# Fitting a minibinder to a DUF6922 domain-containing protein

The binder covers a mostly helical surface of its target, a DUF6922 domain-containing protein from unclassified Syntrophaceae. Tryptophan, phenylalanine and leucine side chains lie there among charged neighbours.

Target sequence: METEMPAKASTRKESIPARLRPFFWDVEFRRLKLDRDRDLIIRRLLDRGDWEAVQWLRTRFSDRDLKNWLVDRRGAGLSPPKLRFWELVLGLPEQDVNDWLRSKTRQVWDQRAFR

Starting 94-residue minibinder: EEEELGLVSSEEKEEAIKLYNFAMGFWSYLFFFPNDEEKMDIAYRFIRKLLKDYNLEYLKGKFNLEKFKSEDMIKYFKKNIDKILDYFEKYLNQ

This is the structural model for those sequences.
């Protein structure tokens, strides 16, 4: 309860809801922090989140925040169908997304067999 | 008929907007549930062609994802997935 009337920006409100644990199978979930692990959380949920996970994400980050995040990273970490989805939902520039998906570095790196 | 391709009546534009919102809802369903890359690509290409054909590019970024989810719409999409994709493919082949 707000007895002191400070800003309600408690760190406990920035906790990752426990129901999101299945999306973070490859890390220690209880150690995730929204401000420190922001890039992982955004990338994972935009790529693999269910509807409720994505809605939670959008309560923490504006559509402009998510758009800028994707542009800054040229869509890295999202599969092509997922990136196309966010292109239309967030209004990403179509030509930029085309360029990101055609990048030889993106394709070669993901499929590269070492010689 | 070539001259009319550039002149879309107000009624045709309204119907195209309804179809766009339907297709975006269906695409959202594909994203959050079966997640089949081929089906998602078909939906993307349909939506892109629709936006271009009716000069609706200004709608990019304006779809309200929160209004997508209703139990009735999800049941409808699940039951009619092949029928909807067939419509999309026919449109793409014109």

All complexes here are models, and all binding outcomes are predicted from them, not measured. Each mutant is made from, and compared with, the working design, the best one so far. Residues belong to the binder unless identified as the target's.

## 1. What does E66→Q/F68→V do?

The pair is predicted to be advantageous and becomes the working design. In helix 3, V68 rests against target W51 as phenylalanine did, while Q66 still grazes target W51 and Q55 but no longer R58. These small differences do not explain the gain, and neither substitution can be credited alone.

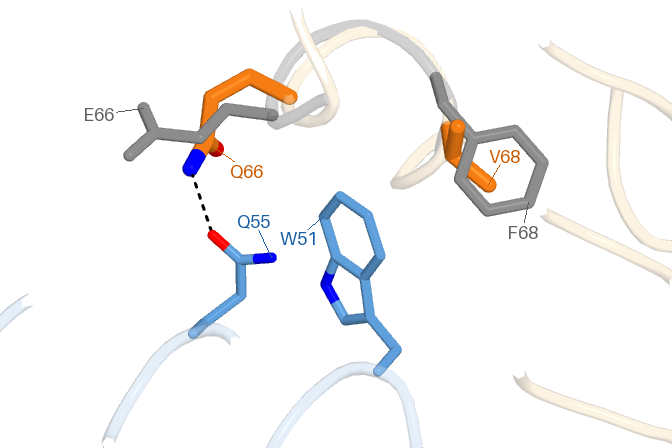
E66→Q/F68→V beside target W51 and Q55, with old side chains gray, new ones orange and target residues blue. Dashes in these pictures mark polar contacts in a single prediction; the discussion ignores those that don't recur across predictions.

## 2. How does F31→W fare?

It ranks far lower. In helix 1, F31 sits against target D47, K82, F85 and W86. Tryptophan trades target D47 for V54, and the hydrogen bonds from N35 to target K82 and from E37 to target S79 disappear. The larger ring may unsettle its surroundings.

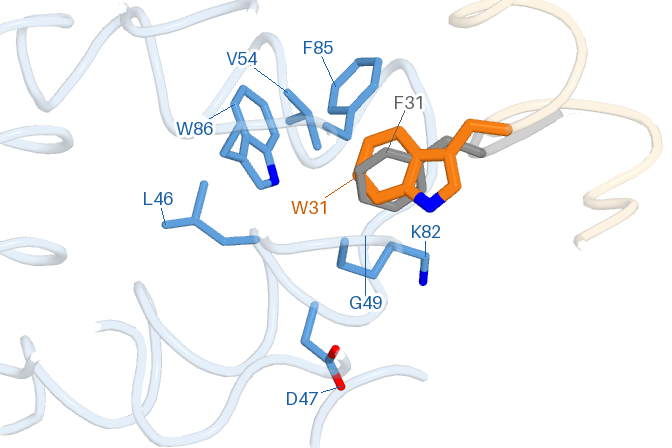
F31→W among target D47, V54, K82, F85 and W86.

## 3. What follows from S28→I/E37→D?

This mutant is computed to be strongly unfavorable. I28, in helix 1, adds contact with target W51. In helix 2, E37 forms a salt bridge with target K82 and a hydrogen bond with target S79; aspartate makes neither, perhaps because it is one carbon shorter.

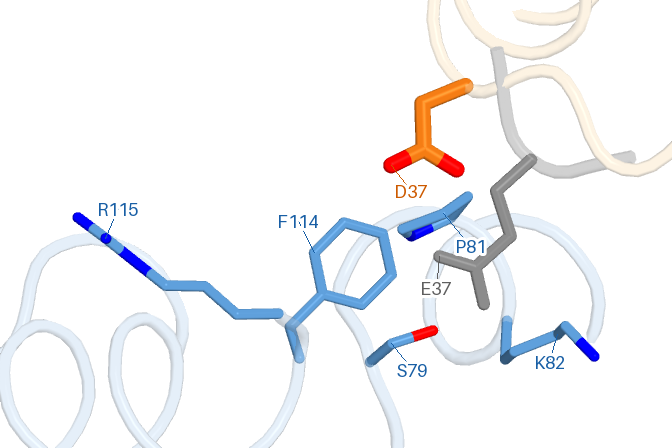
E37→D near target S79, P81 and K82.

## 4. Where does M40→L/L65→T rank?

It comes out behind in the prediction. L40, in helix 2, keeps target P81 but gives up K82 and F85. T65, in helix 3, hydrogen-bonds to target R58 but leaves target W51 and W86. Lost packing at either site could outweigh the new bond.

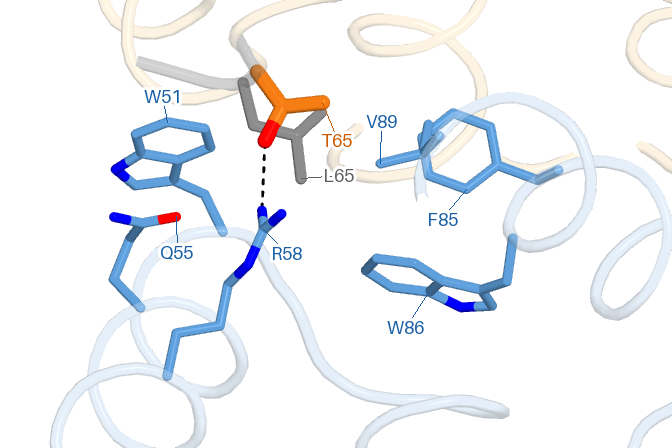
L65→T with target W51, R58, W86 and V89.

## 5. What happens with E37→Q/R48→F?

The pair is predicted to be very damaging. Both helix 2 positions lose their charge, removing salt bridges from E37 to target K82 and from R48 to target E87 and E94. F48 lies against those glutamates and target L88, but a nonpolar ring probably suits this acidic patch poorly.

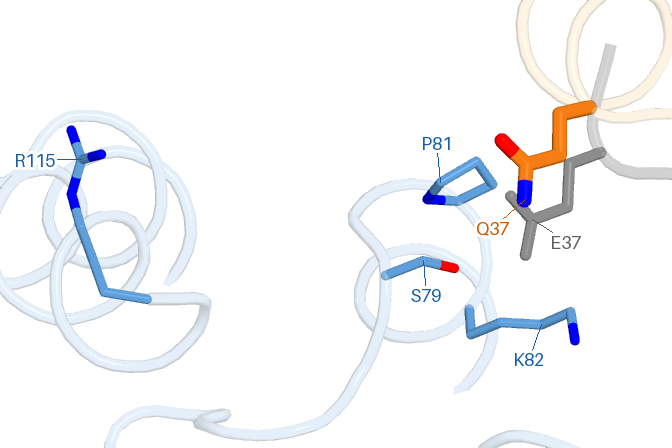
E37→Q beside target S79, P81 and K82.

## 6. What is the effect of F32→Q?

It underperforms in silico. From helix 1, F32 spans target D50, W51, V54, F85 and W86, whereas glutamine reaches only the first two. As a lone substitution, it suggests that this largely hydrophobic patch prefers a broad nonpolar ring to an amide.

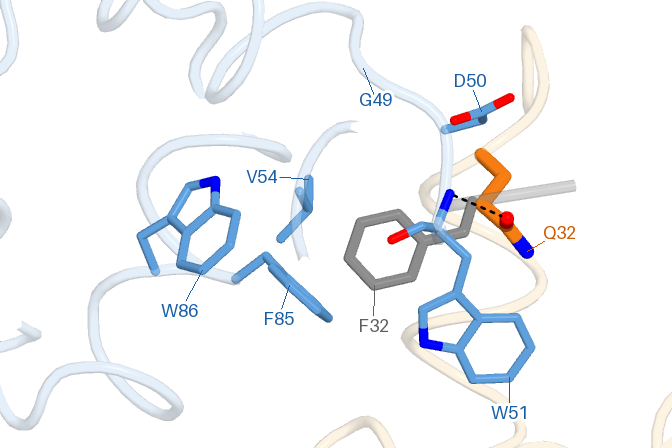
F32→Q among target D50, W51, V54, F85 and W86.

## 7. How does F32→T/R48→K compare?

The mutant ranks much lower. Threonine, like glutamine, loses target V54, F85 and W86. Lysine keeps the salt bridge to target E94 but not E87, perhaps because it lacks arginine's broad charged tip. Both losses may contribute.

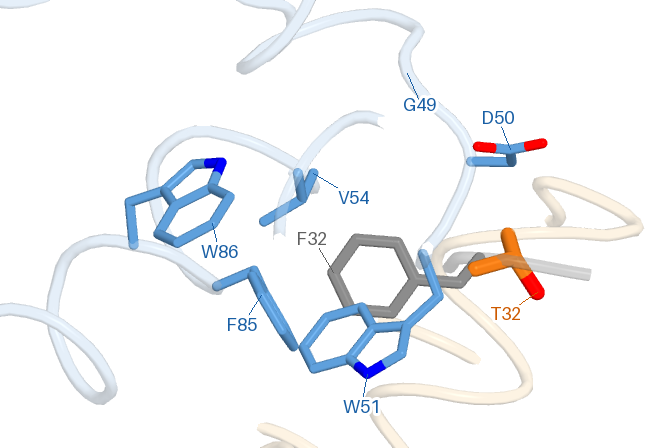
F32→T with target D50, W51, V54, F85 and W86.

## 8. What comes of F31→E/F32→M?

It falls far behind in the prediction. The binder cannot be placed reliably on the target, so there are no new contacts to interpret. Removing two adjacent rings and bringing a charge to a largely nonpolar site is a plausible cause.

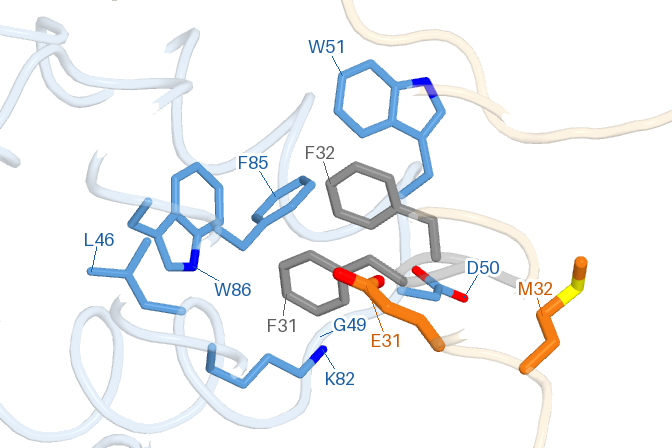
F31→E/F32→M with target W51, K82, F85 and W86.

## 9. What does F31→Y change?

Tyrosine is computed to be unfavorable. It stays against target K82, F85 and W86 and adds hydrogen bonds to target W86 and the backbone of target L46. However, F32 loses target F85, and N35 its bond to target K82. Accommodating the hydroxyl may cost more than its bonds repay.

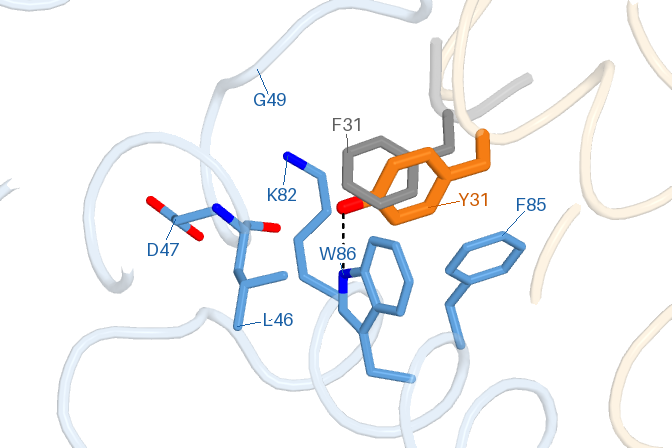
F31→Y near target L46, K82, F85 and W86.

## 10. How does E37→R/G61→L perform?

It underperforms by a wide margin in silico. Arginine reverses the charge facing target K82 and keeps only target P81. In a loop, G61 makes a backbone-to-backbone hydrogen bond with target L88, which leucine loses. That bond may need a backbone shape that glycine adopts more easily.

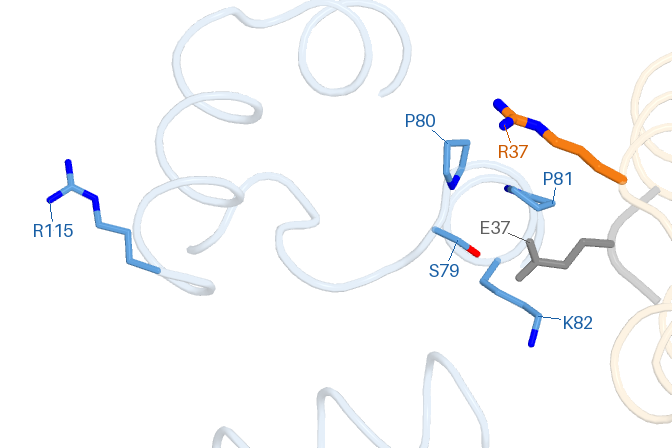
E37→R beside target S79, P81 and K82.

## 11. What about S28→K/L51→F?

The pair is predicted to be tolerated, ranking about level, so the working design stays. K28 adds target W51, and F51 in helix 2 settles against target L88, which leucine only brushed. Meanwhile V68 and K69 lose target W51, so gains and losses may cancel.

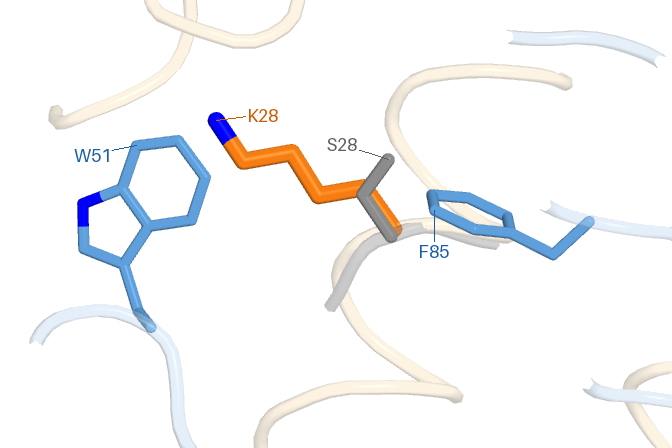
S28→K with target W51 and F85.

## 12. Where does S28→Y/L65→Y land?

It ranks far lower, despite new contacts. Y28 adds target W51, while Y65 leaves that residue for target V54 and R58, hydrogen-bonding to the latter. F32 loses target V54 and F85, suggesting that the added rings crowd it out of position.

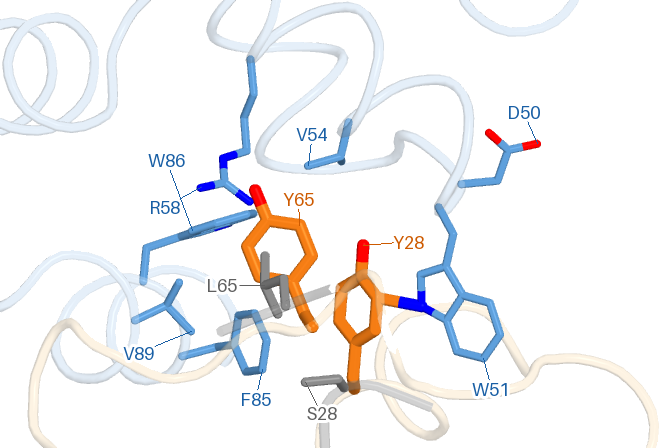
S28→Y/L65→Y among target W51, V54, R58, F85 and W86.

## 13. What does F32→M/N35→F bring?

The result is computed to be highly unfavorable. Methionine keeps only target W51 of F32's partners. Loop residue 35 exchanges its hydrogen bond to target K82 for contact with target P81, and E37 loses its bond to target S79. Reduced packing at position 32 is a likely contributor.

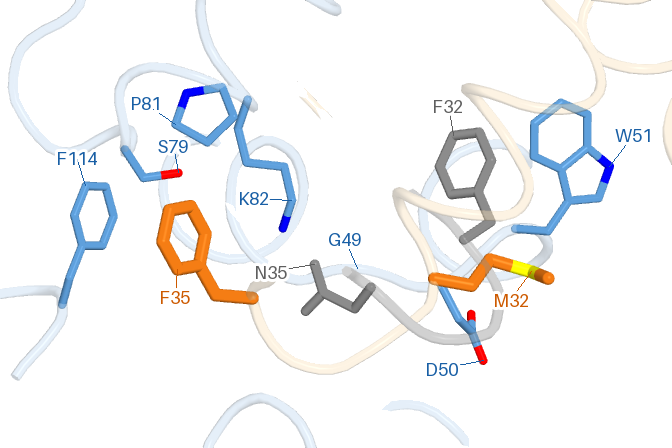
F32→M/N35→F near target W51, S79, P81 and K82.

## 14. How does F31→M/G61→M turn out?

This mutant comes out behind in the prediction. M31 retains target K82 and F85 but not D47 or W86, so a flexible chain seems an incomplete replacement for the ring. M61 loses the backbone bond to target L88 and finds no lasting contact.

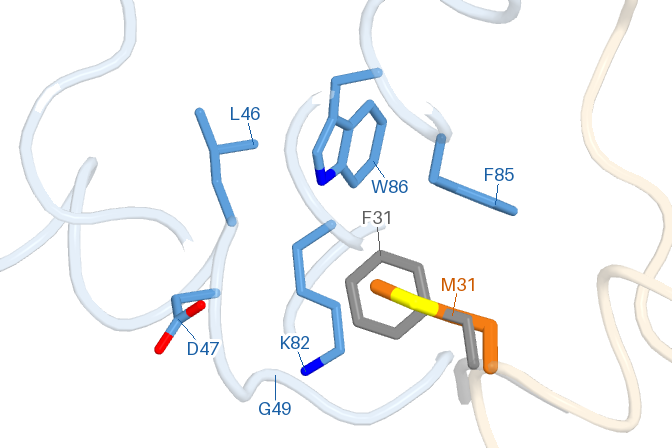
F31→M with target D47, K82, F85 and W86.

## 15. What results from F31→Y/Q66→R?

The pair is predicted to be damaging. Tyrosine again hydrogen-bonds to target L46 and W86 while F32 loses target F85. R66, like glutamine, only skims target W51 and Q55. The resemblance to mutant 9 points to tyrosine as the likely cause.

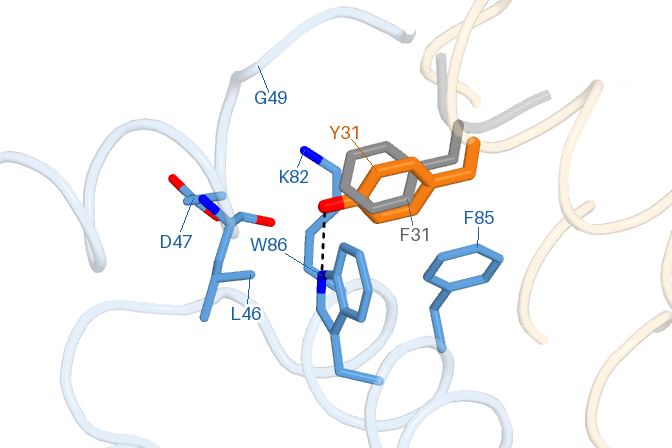
F31→Y beside target L46, K82, F85 and W86.

## 16. How does E37→D/L65→D fare?

It underperforms heavily in silico. D37 again misses target S79 and K82. D65 gains a salt bridge with target R58 but abandons target W51, W86 and V89. As with threonine, a polar link appears to be a poor exchange for leucine's packing, though neither mutant isolates that position.

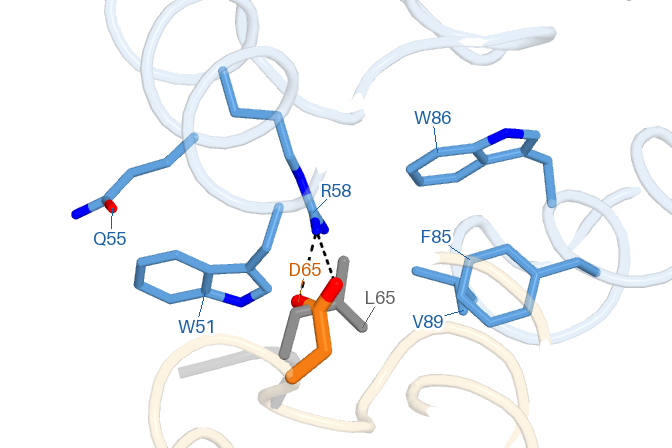
L65→D among target W51, R58, W86 and V89.

## 17. What happens with F31→D/Y44→W?

The mutant ranks much lower. D31 forms a salt bridge with target K82 but loses target W86, and E37 loses its own bridge to that lysine, suggesting competition. In helix 2, W44 keeps target R84 but not L88, and R48 no longer pairs with target E87.

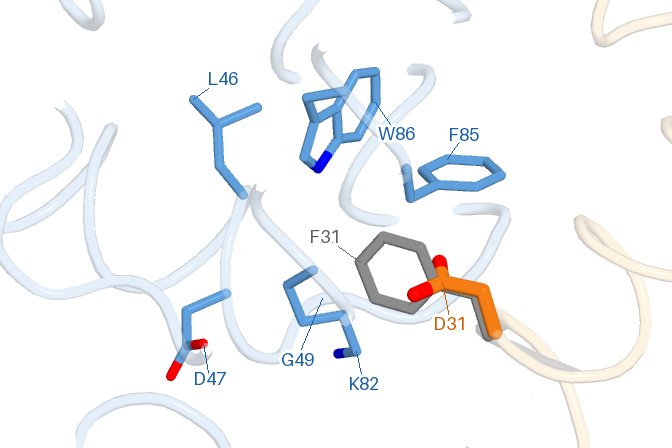
F31→D near target K82, F85 and W86.

## 18. What does W27→F do?

It comes out ahead in the prediction and becomes the working design. In helix 1, phenylalanine meets the same target residues as tryptophan: R84, F85 and L88. Elsewhere, K52 gains a salt bridge with target E94, Y44 meets target E87, and Q66 settles against target W51. The smaller ring may let the binder seat better. F32 loses target F85 and N35 its bond to target K82, so those losses alone probably do not explain the earlier setbacks.

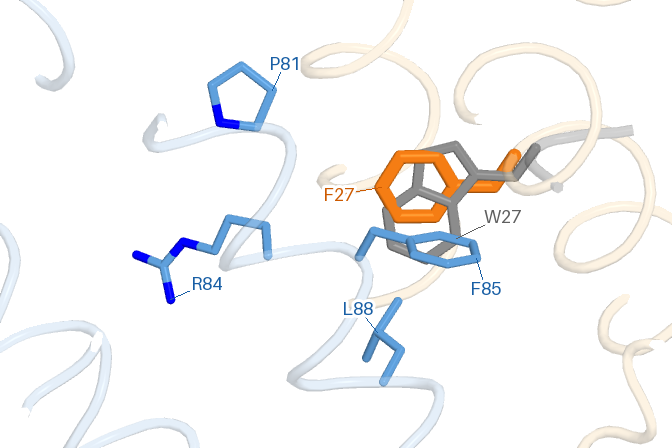
W27→F with target P81, R84, F85 and L88.

## What does this target want from a binder?

The best design overall carries W27→F/E66→Q/F68→V. It ranks higher than the start, and its interface is predicted with confidence.

Final sequence: EEEELGLVSSEEKEEAIKLYNFAMGFFSYLFFFPNDEEKMDIAYRFIRKLLKDYNLEYLKGKFNLQKVKSEDMIKYFKKNIDKILDYFEKYLNQ

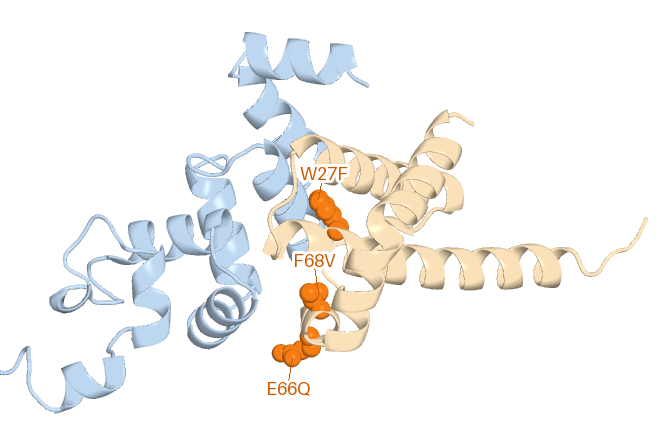
The final complex, with the target pale blue, the binder pale orange and the side chains of W27→F/E66→Q/F68→V as orange spheres.

The predictions favor three phenylalanines on helix 1: F27 against target R84, F85 and L88, F31 against target K82, F85 and W86, and F32 against target D50, W51 and V54. Single substitutions support each choice. They argue against tryptophan at 27 or 31, tyrosine at 31 and glutamine at 32.

Evidence elsewhere comes from pairs and is less certain. It favors nonpolar M40 near target P81 and L65 near target W86 and V89, with Y44 across target R84 and L88. It also supports glutamate at 37 beside target P81, arginine at 48 facing target E94, and glycine at 61 for the backbone bond to target L88. Q66 and V68 together suit target W51.

Across this surface, the predictions disfavor giving up hydrophobic packing for an extra hydrogen bond or salt bridge, and adding bulk that displaces F32.